Scientist: The target is a bacterial thioredoxin-like fold domain-containing protein: MLNIKILGSGCANCKRLEALARKVVGELGLEAEFEKVTDMNEIMKWPILSTPGLVVNGKVVSYGRIPSEAEIAGWLKSAS

The starting antibody Fv, numbered sequentially along each chain, is: VH: QVQLVQSGAEVKKPGASVKVSCKASGYTFARAAIHWVRQAPGQGLEWMGRIIIALDITKYAPRLQDRVTMTRDTSTSTVYMELSSLRSEDTAVYYCARVYTVPYSTSTPFDYWGQGTTVTVSS VL: DVVMTQSPLSLPVTLGQPASISCKSSQSLQLSSGHNFLNWFQQRPGQSPRRLIYKASNRASGVPDRFSGSGSGTDFTLKISRVEAEDVGVYYCMQDVQLPRTFGQGTRLEIK

Co-folded model of the target and the binder:
Amino acid sequence: MLNIKILGSGCANCKRLEALARKVVGELGLEAEFEKVTDMNEIMKWPILSTPGLVVNGKVVSYGRIPSEAEIAGWLKSAS
Amino acid sequence: QVQLVQSGAEVKKPGASVKVSCKASGYTFARAAIHWVRQAPGQGLEWMGRIIIALDITKYAPRLQDRVTMTRDTSTSTVYMELSSLRSEDTAVYYCARVYTVPYSTSTPFDYWGQGTTVTVSS
Amino acid sequence: DVVMTQSPLSLPVTLGQPASISCKSSQSLQLSSGHNFLNWFQQRPGQSPRRLIYKASNRASGVPDRFSGSGSGTDFTLKISRVEAEDVGVYYCMQDVQLPRTFGQGTRLEIK
Repeated sequence: MLNIKILGSGCANCKRLEALARKVVGELGLEAEFEKVTDMNEIMKWPILSTPGLVVNGKVVSYGRIPSEAEIAGWLKSAS
Repeated sequence: QVQLVQSGAEVKKPGASVKVSCKASGYTFARAAIHWVRQAPGQGLEWMGRIIIALDITKYAPRLQDRVTMTRDTSTSTVYMELSSLRSEDTAVYYCARVYTVPYSTSTPFDYWGQGTTVTVSS
Repeated sequence: DVVMTQSPLSLPVTLGQPASISCKSSQSLQLSSGHNFLNWFQQRPGQSPRRLIYKASNRASGVPDRFSGSGSGTDFTLKISRVEAEDVGVYYCMQDVQLPRTFGQGTRLEIK
């Protein structure tokens, strides 16, 4: 079971990032649990300079932007 | 309609190998993982391993890791499970089962199962 | 490995009466999402297993509403509100939090 965290307050970009990650998970036939981390005190524990953040199995792979589908696929493949 | 159709029953001697096929239809083959589960006579279910179809990535049960190989053929939508160095305790019904993930949805583990393939290992 | 323990292992039930099967895991099946990754399967005599319940309490498509699942963490229950003759078989719980996937020993439900 992959663990995927979306770090952010639930803004439009945070929702877009989650949708994109869920799309790629489905296209690759992966099993994942998603967690939305919206509490700023919890977000601040992660080494990111801005939201949205993408965390795969405890590793921050991206922050402060919306990555491409290809980038997300690469990170999910490496974690599988 | 989703179907997983397995190859027919096999009788093997100890030390031989068996290769069981599982042909998928009715869904997007690449959006799934295929797991293999076996059941010895009168016993419960034992997970053997799985293959992630899109990525061709396998993971096997530690007990079987040295003897089991799982492969897939995307052109025929078929998964294969091969078990080598057969022993009498490998006598079981072997099932393939699907884990399917739809974009924007949760995965639905083992929502469809093959009909089972009986493998008998006897001297 | 996550050890799954079912009770009872044999469950004789009178037609039309309720049935309850317990499944306990050696570690929590609740992940950080808040979901409990516990599944229930039914295996009728001579047939492949059939999924009944996923994520502890969600009924699979085509499963009668007399089947329900509940529980969280390490303790889970499958209930059949009124047992019918077609419910005869073996019931298995399974965790899908980690590999290897592990099953309970099975509960054989019979009509007495």

All structures and binding outcomes here are computed, not measured.

Classify the effect on binding of VH isoleucine 52 to threonine with VL serine 33 to aspartate.

Colleague: Predicted binding decreases. VL Ser33 hydrogen-bonds to target Glu33, whereas aspartate puts a like charge beside it. VH Thr52 still rests against target Leu30, so repulsion is the likelier cause, though neither substitution is isolated.

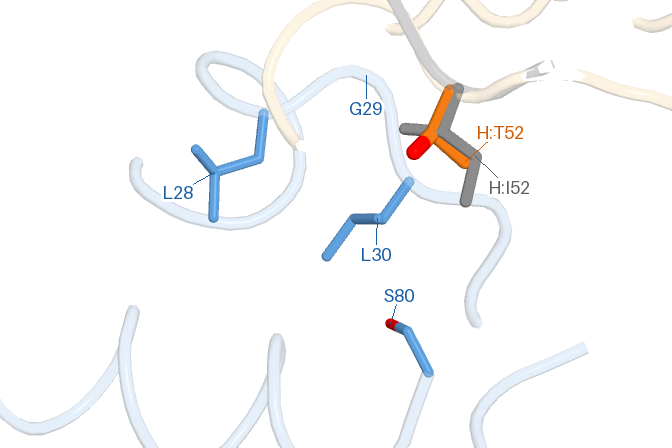
VH isoleucine 52 (gray) to threonine (orange), with target Leu28, Gly29, Leu30 and Ser80 in blue. In every panel, a dashed line is a polar contact in that particular model; a bond that most other predictions lack is treated as absent in the text.

Scientist: How would VH arginine 31 to leucine with VH alanine 32 to tyrosine change the interaction?

Colleague: It would greatly weaken it, the predictions say. The original pair grazes target Gly26, Glu27 and Gly29. Tyrosine may be too bulky there, but the variant cannot be placed reliably, so its contacts offer no explanation.

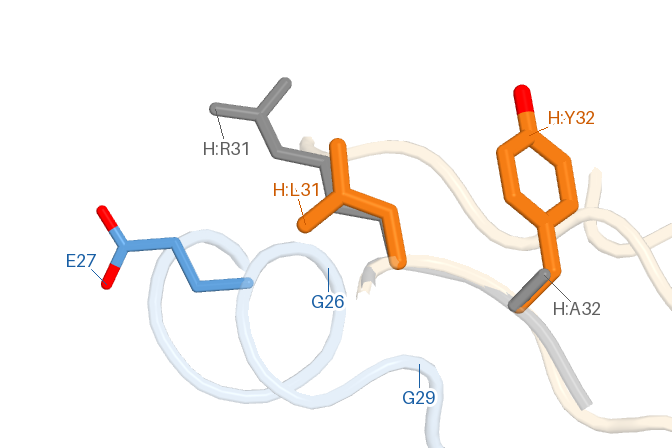
VH arginine 31 to leucine and alanine 32 to tyrosine, with target Gly26, Glu27 and Gly29.

Scientist: Does VH arginine 31 to leucine with VH tyrosine 104 to lysine improve affinity?

Colleague: No, predicted affinity is steady. VH Leu31 settles against target Glu27, while VH Lys104 loses the ring's contacts with target Ala19 and Lys23. Leucine seems tolerable, which casts suspicion on VH Tyr32 in the previous variant.

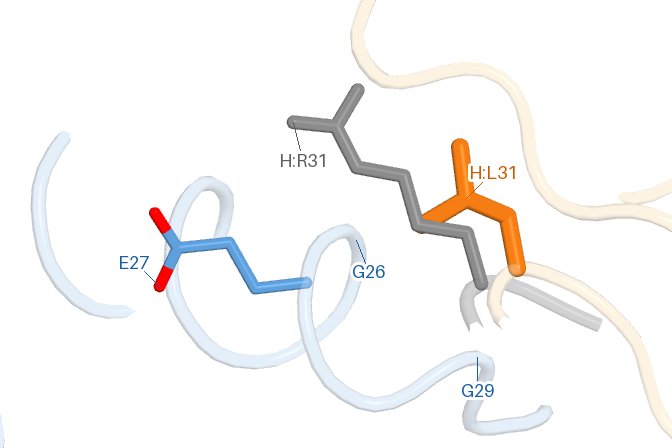
VH arginine 31 to leucine, with target Gly26, Glu27 and Gly29.

Scientist: Classify the effect of VH leucine 55 to isoleucine.

Colleague: Modelled binding is unchanged. Both isomers lie against target Leu28 and Lys77, suggesting that this patch accepts either hydrophobic shape. The starting design remains the baseline.

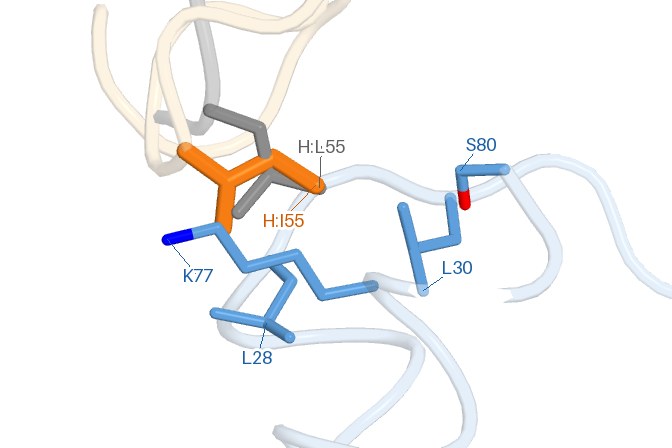
VH leucine 55 to isoleucine, with target Leu28, Leu30, Lys77 and Ser80.

Scientist: How would VH alanine 30 to threonine change the interaction?

Colleague: It is predicted to strengthen it, and this becomes the baseline. Either residue in CDR-H1 only brushes target Glu27, Leu28 and Gly29, so the contacts leave the gain unexplained.

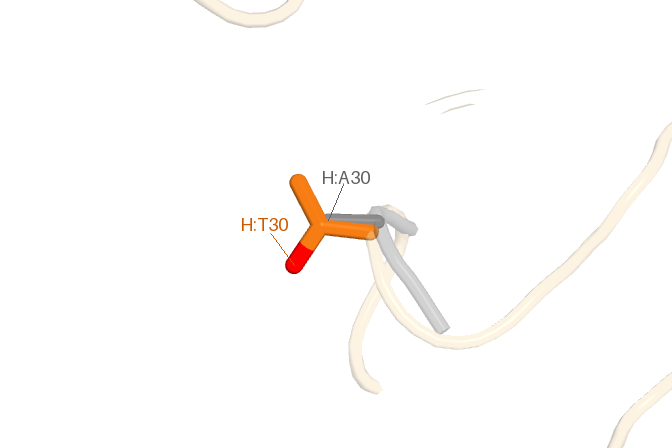
VH alanine 30 to threonine, with no target residue near enough to draw.

Scientist: Does VH isoleucine 52 to tryptophan with VH tyrosine 104 to valine improve affinity?

Colleague: No, computed affinity holds level, and the baseline stays. VH Trp52 keeps the contact with target Leu30, adds target Leu2 and Ser80, and hydrogen-bonds to target Glu31. VH Val104 gives up packing against target Ala19 and Arg22. The effects may cancel, or both may be small.

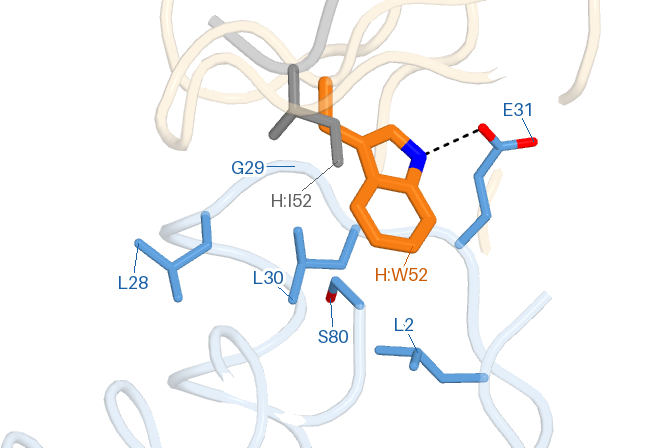
VH isoleucine 52 to tryptophan, with target Leu2, Leu30, Glu31 and Ser80.

Scientist: Classify the effect of VH valine 99 to alanine with VH tyrosine 104 to methionine.

Colleague: Predicted binding increases, and both CDR-H3 substitutions are kept. VH Ala99 still meets target Glu31, and VH Met104 retains target Arg22 but not Ala19. VL Asp96 no longer sits close to target Glu31, so reduced repulsion may help, though neither substitution can take sole credit.

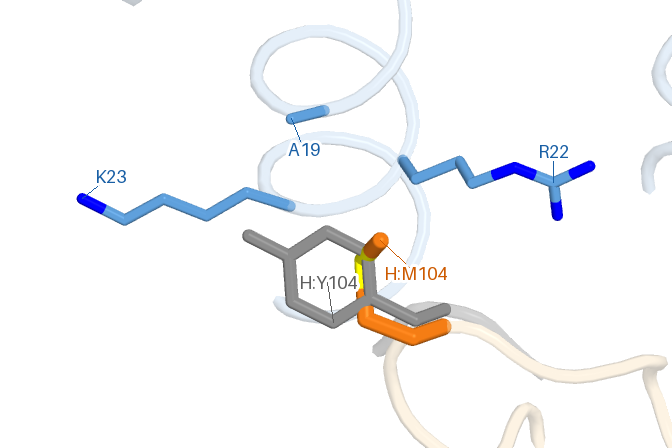
VH tyrosine 104 to methionine, with target Ala19, Arg22 and Lys23.

Scientist: How would VH arginine 31 to histidine with VL aspartate 96 to asparagine change the interaction?

Colleague: It would strengthen the modelled interaction, so both join the baseline. VH His31 covers target Gly26 as well as the Glu27 that arginine touches. VL Asn96, like aspartate, hardly reaches target Met1, but neighbouring VL Val97 gains a backbone hydrogen bond to it. Removing a negative charge may also suit this acidic surface.

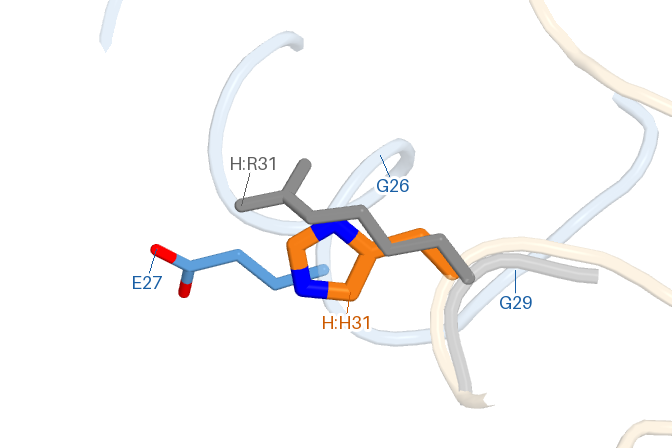
VH arginine 31 to histidine, with target Gly26, Glu27 and Gly29.

Scientist: Does VL serine 33 to threonine improve affinity?

Colleague: No, expected affinity is steady, so serine stays. Threonine preserves the hydrogen bond to target Glu33 and, with its extra methyl, packs against target Glu33 and Glu35. VL His35 also bonds to target Glu33, without evident benefit.

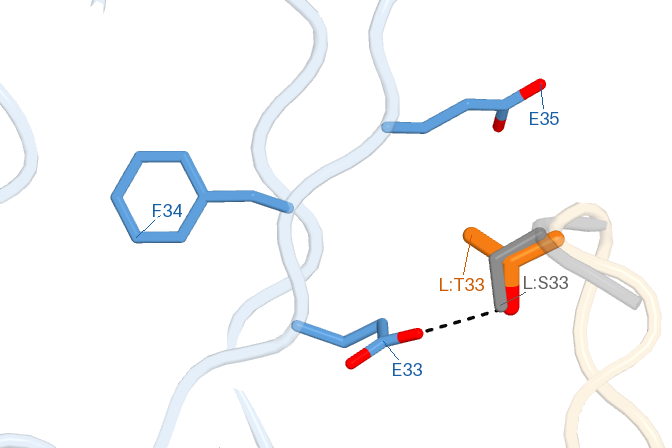
VL serine 33 to threonine, with target Glu33, Phe34 and Glu35.

Scientist: Classify the effect of VH serine 107 to glutamate with VL arginine 101 to asparagine.

Colleague: Computed binding decreases, and neither is kept. VH Glu107 loses serine's backbone hydrogen bond with target Ala32, and VL Asn101 loses arginine's salt bridge to target Glu31. Removing a positive charge while adding a negative one probably suits this acidic stretch poorly.

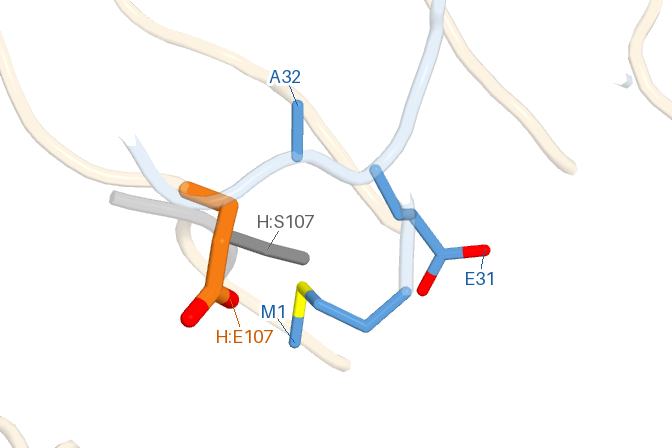
VH serine 107 to glutamate, with target Met1, Glu31 and Ala32.

Scientist: How would VH threonine 101 to valine with VH serine 107 to glutamine change the interaction?

Colleague: It is expected to weaken it, so the baseline holds. VH Thr101 hydrogen-bonds to the target backbone at Leu30 and Ala32, while valine, similar in shape but lacking the hydroxyl, merely leans on target Gly26. VH Gln107 still bonds to target Ala32, making the missing hydroxyl a plausible cause, though glutamine may contribute.

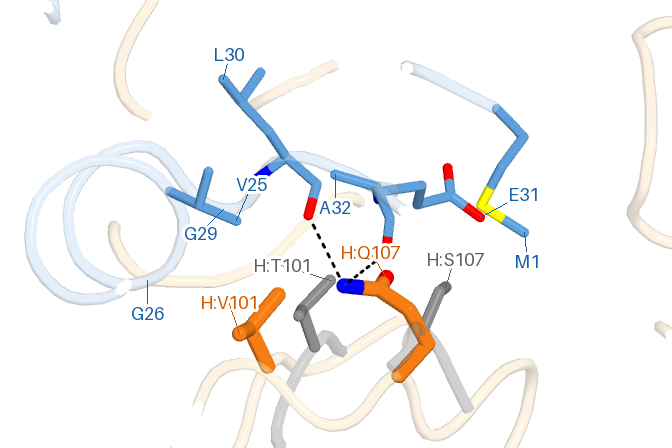
VH threonine 101 to valine and serine 107 to glutamine, with target Val25, Gly26, Leu30, Glu31 and Ala32.

Scientist: Does combining VH valine 102 to threonine, VH methionine 104 to tyrosine and VL serine 33 to threonine improve affinity?

Colleague: Yes, predicted affinity improves, and all three carry forward. VH Thr102 skims target Gly26, where valine makes no lasting contact, and VH Tyr104 lies against target Arg22, which methionine now only grazes. VH Thr101 gains bonds to the target backbone at Val25 and Gly26 while losing that at Leu30. VL Thr33 again adds packing against target Glu33 and Glu35, but is neutral alone, so the gain probably involves the CDR-H3 pair.

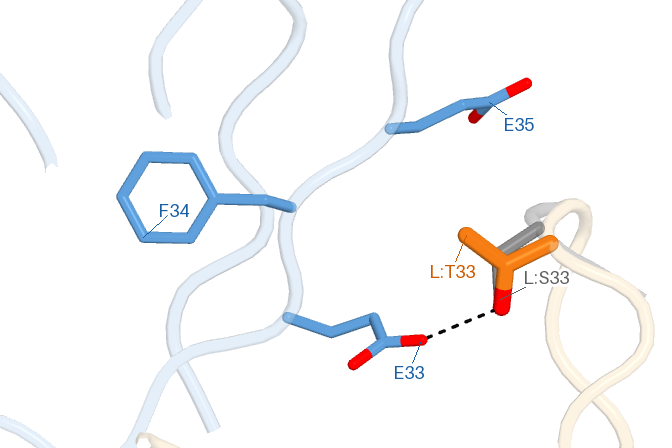
VL serine 33 to threonine, with target Glu33, Phe34 and Glu35.

Scientist: Classify the effect of three VH substitutions: alanine 32 to arginine, alanine 33 to asparagine and leucine 55 to phenylalanine.

Colleague: Predicted binding decreases sharply, and none is kept. Both alanines lightly touch the target loop at Gly29. VH Arg32 adds little, VH Asn33 hydrogen-bonds to target Gly29 and Glu31, and VH Phe55 extends leucine's packing to target Leu30 and Leu76. Yet VH Thr101 loses its hold on target Val25, Gly26 and Gly29, so the added bulk may displace CDR-H3.

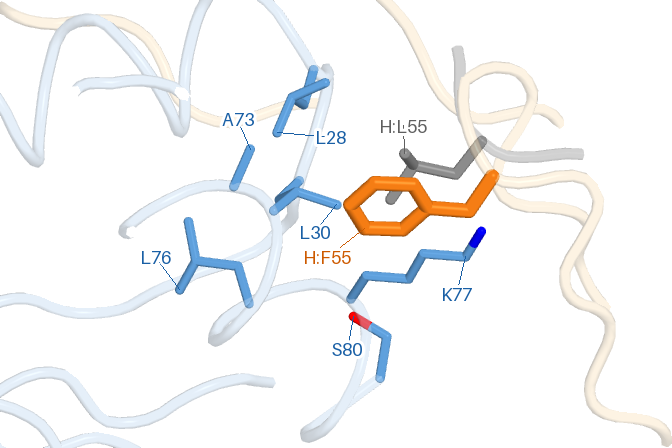
VH leucine 55 to phenylalanine, with target Leu28, Leu30, Leu76 and Lys77.

Scientist: How would VH threonine 106 to proline with VL valine 97 to leucine change the interaction?

Colleague: It likely wouldn't change it, according to the predictions, and the baseline stands. VH Pro106 keeps the backbone pairing with target Ala32 and trades target Val25 for Phe34. VL Leu97 loses the backbone bond to target Met1, perhaps offset by a new salt bridge between VL Lys55 and target Glu33.

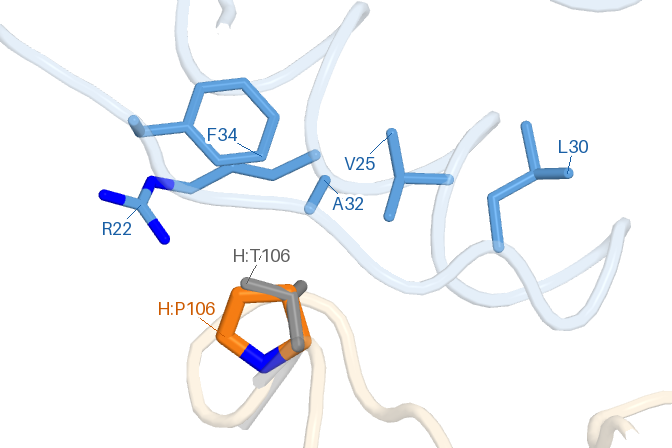
VH threonine 106 to proline, with target Val25, Ala32 and Phe34.

Scientist: Does VH alanine 33 to leucine with VL serine 32 to asparagine improve affinity?

Colleague: No, modelled affinity drops steeply. VH Leu33 presses against target Gly29, Leu30 and Glu31, a loop alanine only skims, and VH Thr101 again loses target Val25, Gly26 and Gly29. Crowding is plausible, but VL Asn32 also forfeits serine's hydrogen bond to target Glu35.

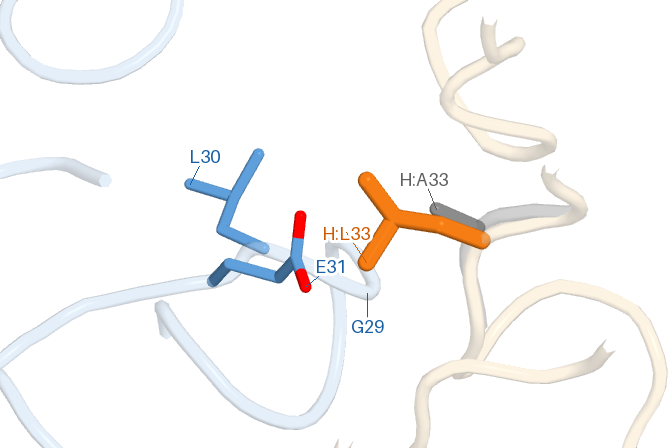
VH alanine 33 to leucine, with target Gly29, Leu30 and Glu31.

Scientist: Which variant ranks highest overall?

Colleague: The one carrying VH Thr30, His31, Ala99 and Thr102 with VL Thr33 and Asn96. It has a confidently modelled interface and is predicted to bind far better than the start: VH: QVQLVQSGAEVKKPGASVKVSCKASGYTFTHAAIHWVRQAPGQGLEWMGRIIIALDITKYAPRLQDRVTMTRDTSTSTVYMELSSLRSEDTAVYYCARAYTTPYSTSTPFDYWGQGTTVTVSS VL: DVVMTQSPLSLPVTLGQPASISCKSSQSLQLSTGHNFLNWFQQRPGQSPRRLIYKASNRASGVPDRFSGSGSGTDFTLKISRVEAEDVGVYYCMQNVQLPRTFGQGTRLEIK

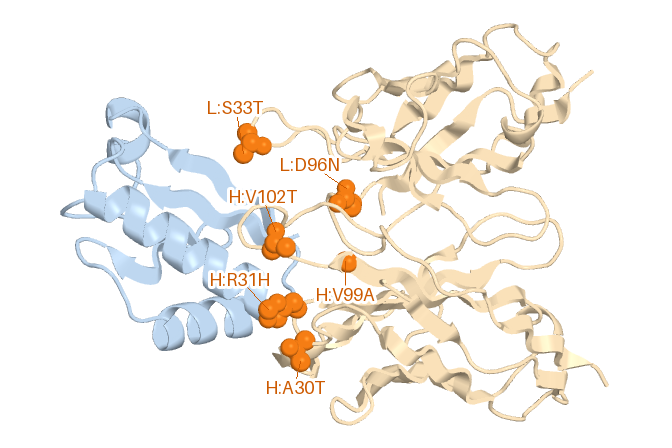
The final complex, with the target pale blue, the binder pale orange and side chains that differ from the start as orange spheres.

Scientist: What does this target want from a binder?

Colleague: The predictions favor complementary partners for its glutamates: positive VL Arg101 for target Glu31, and small hydroxyl side chains at VL 32 and 33 for target Glu35 and Glu33. They favor hydrogen bonds to the target backbone, notably from VH Thr101, and backbone pairing between VH 106 and target Ala32. Hydrophobic residues at VH 52 and 55 cover target Leu30 and Leu28, while VH 104, near target Arg22, tolerates varied side chains. Threonine is preferred at VH 30, and VH His31, Ala99 and Thr102 and neutral VL Asn96 are favored within their combinations.

The predictions argue against adding negative charge near the glutamates, removing the VH 101 hydroxyl and, most strongly, enlarging VH Ala32 or Ala33, though each warning rests on combined substitutions. Extra contacts alone do not ensure better predicted binding.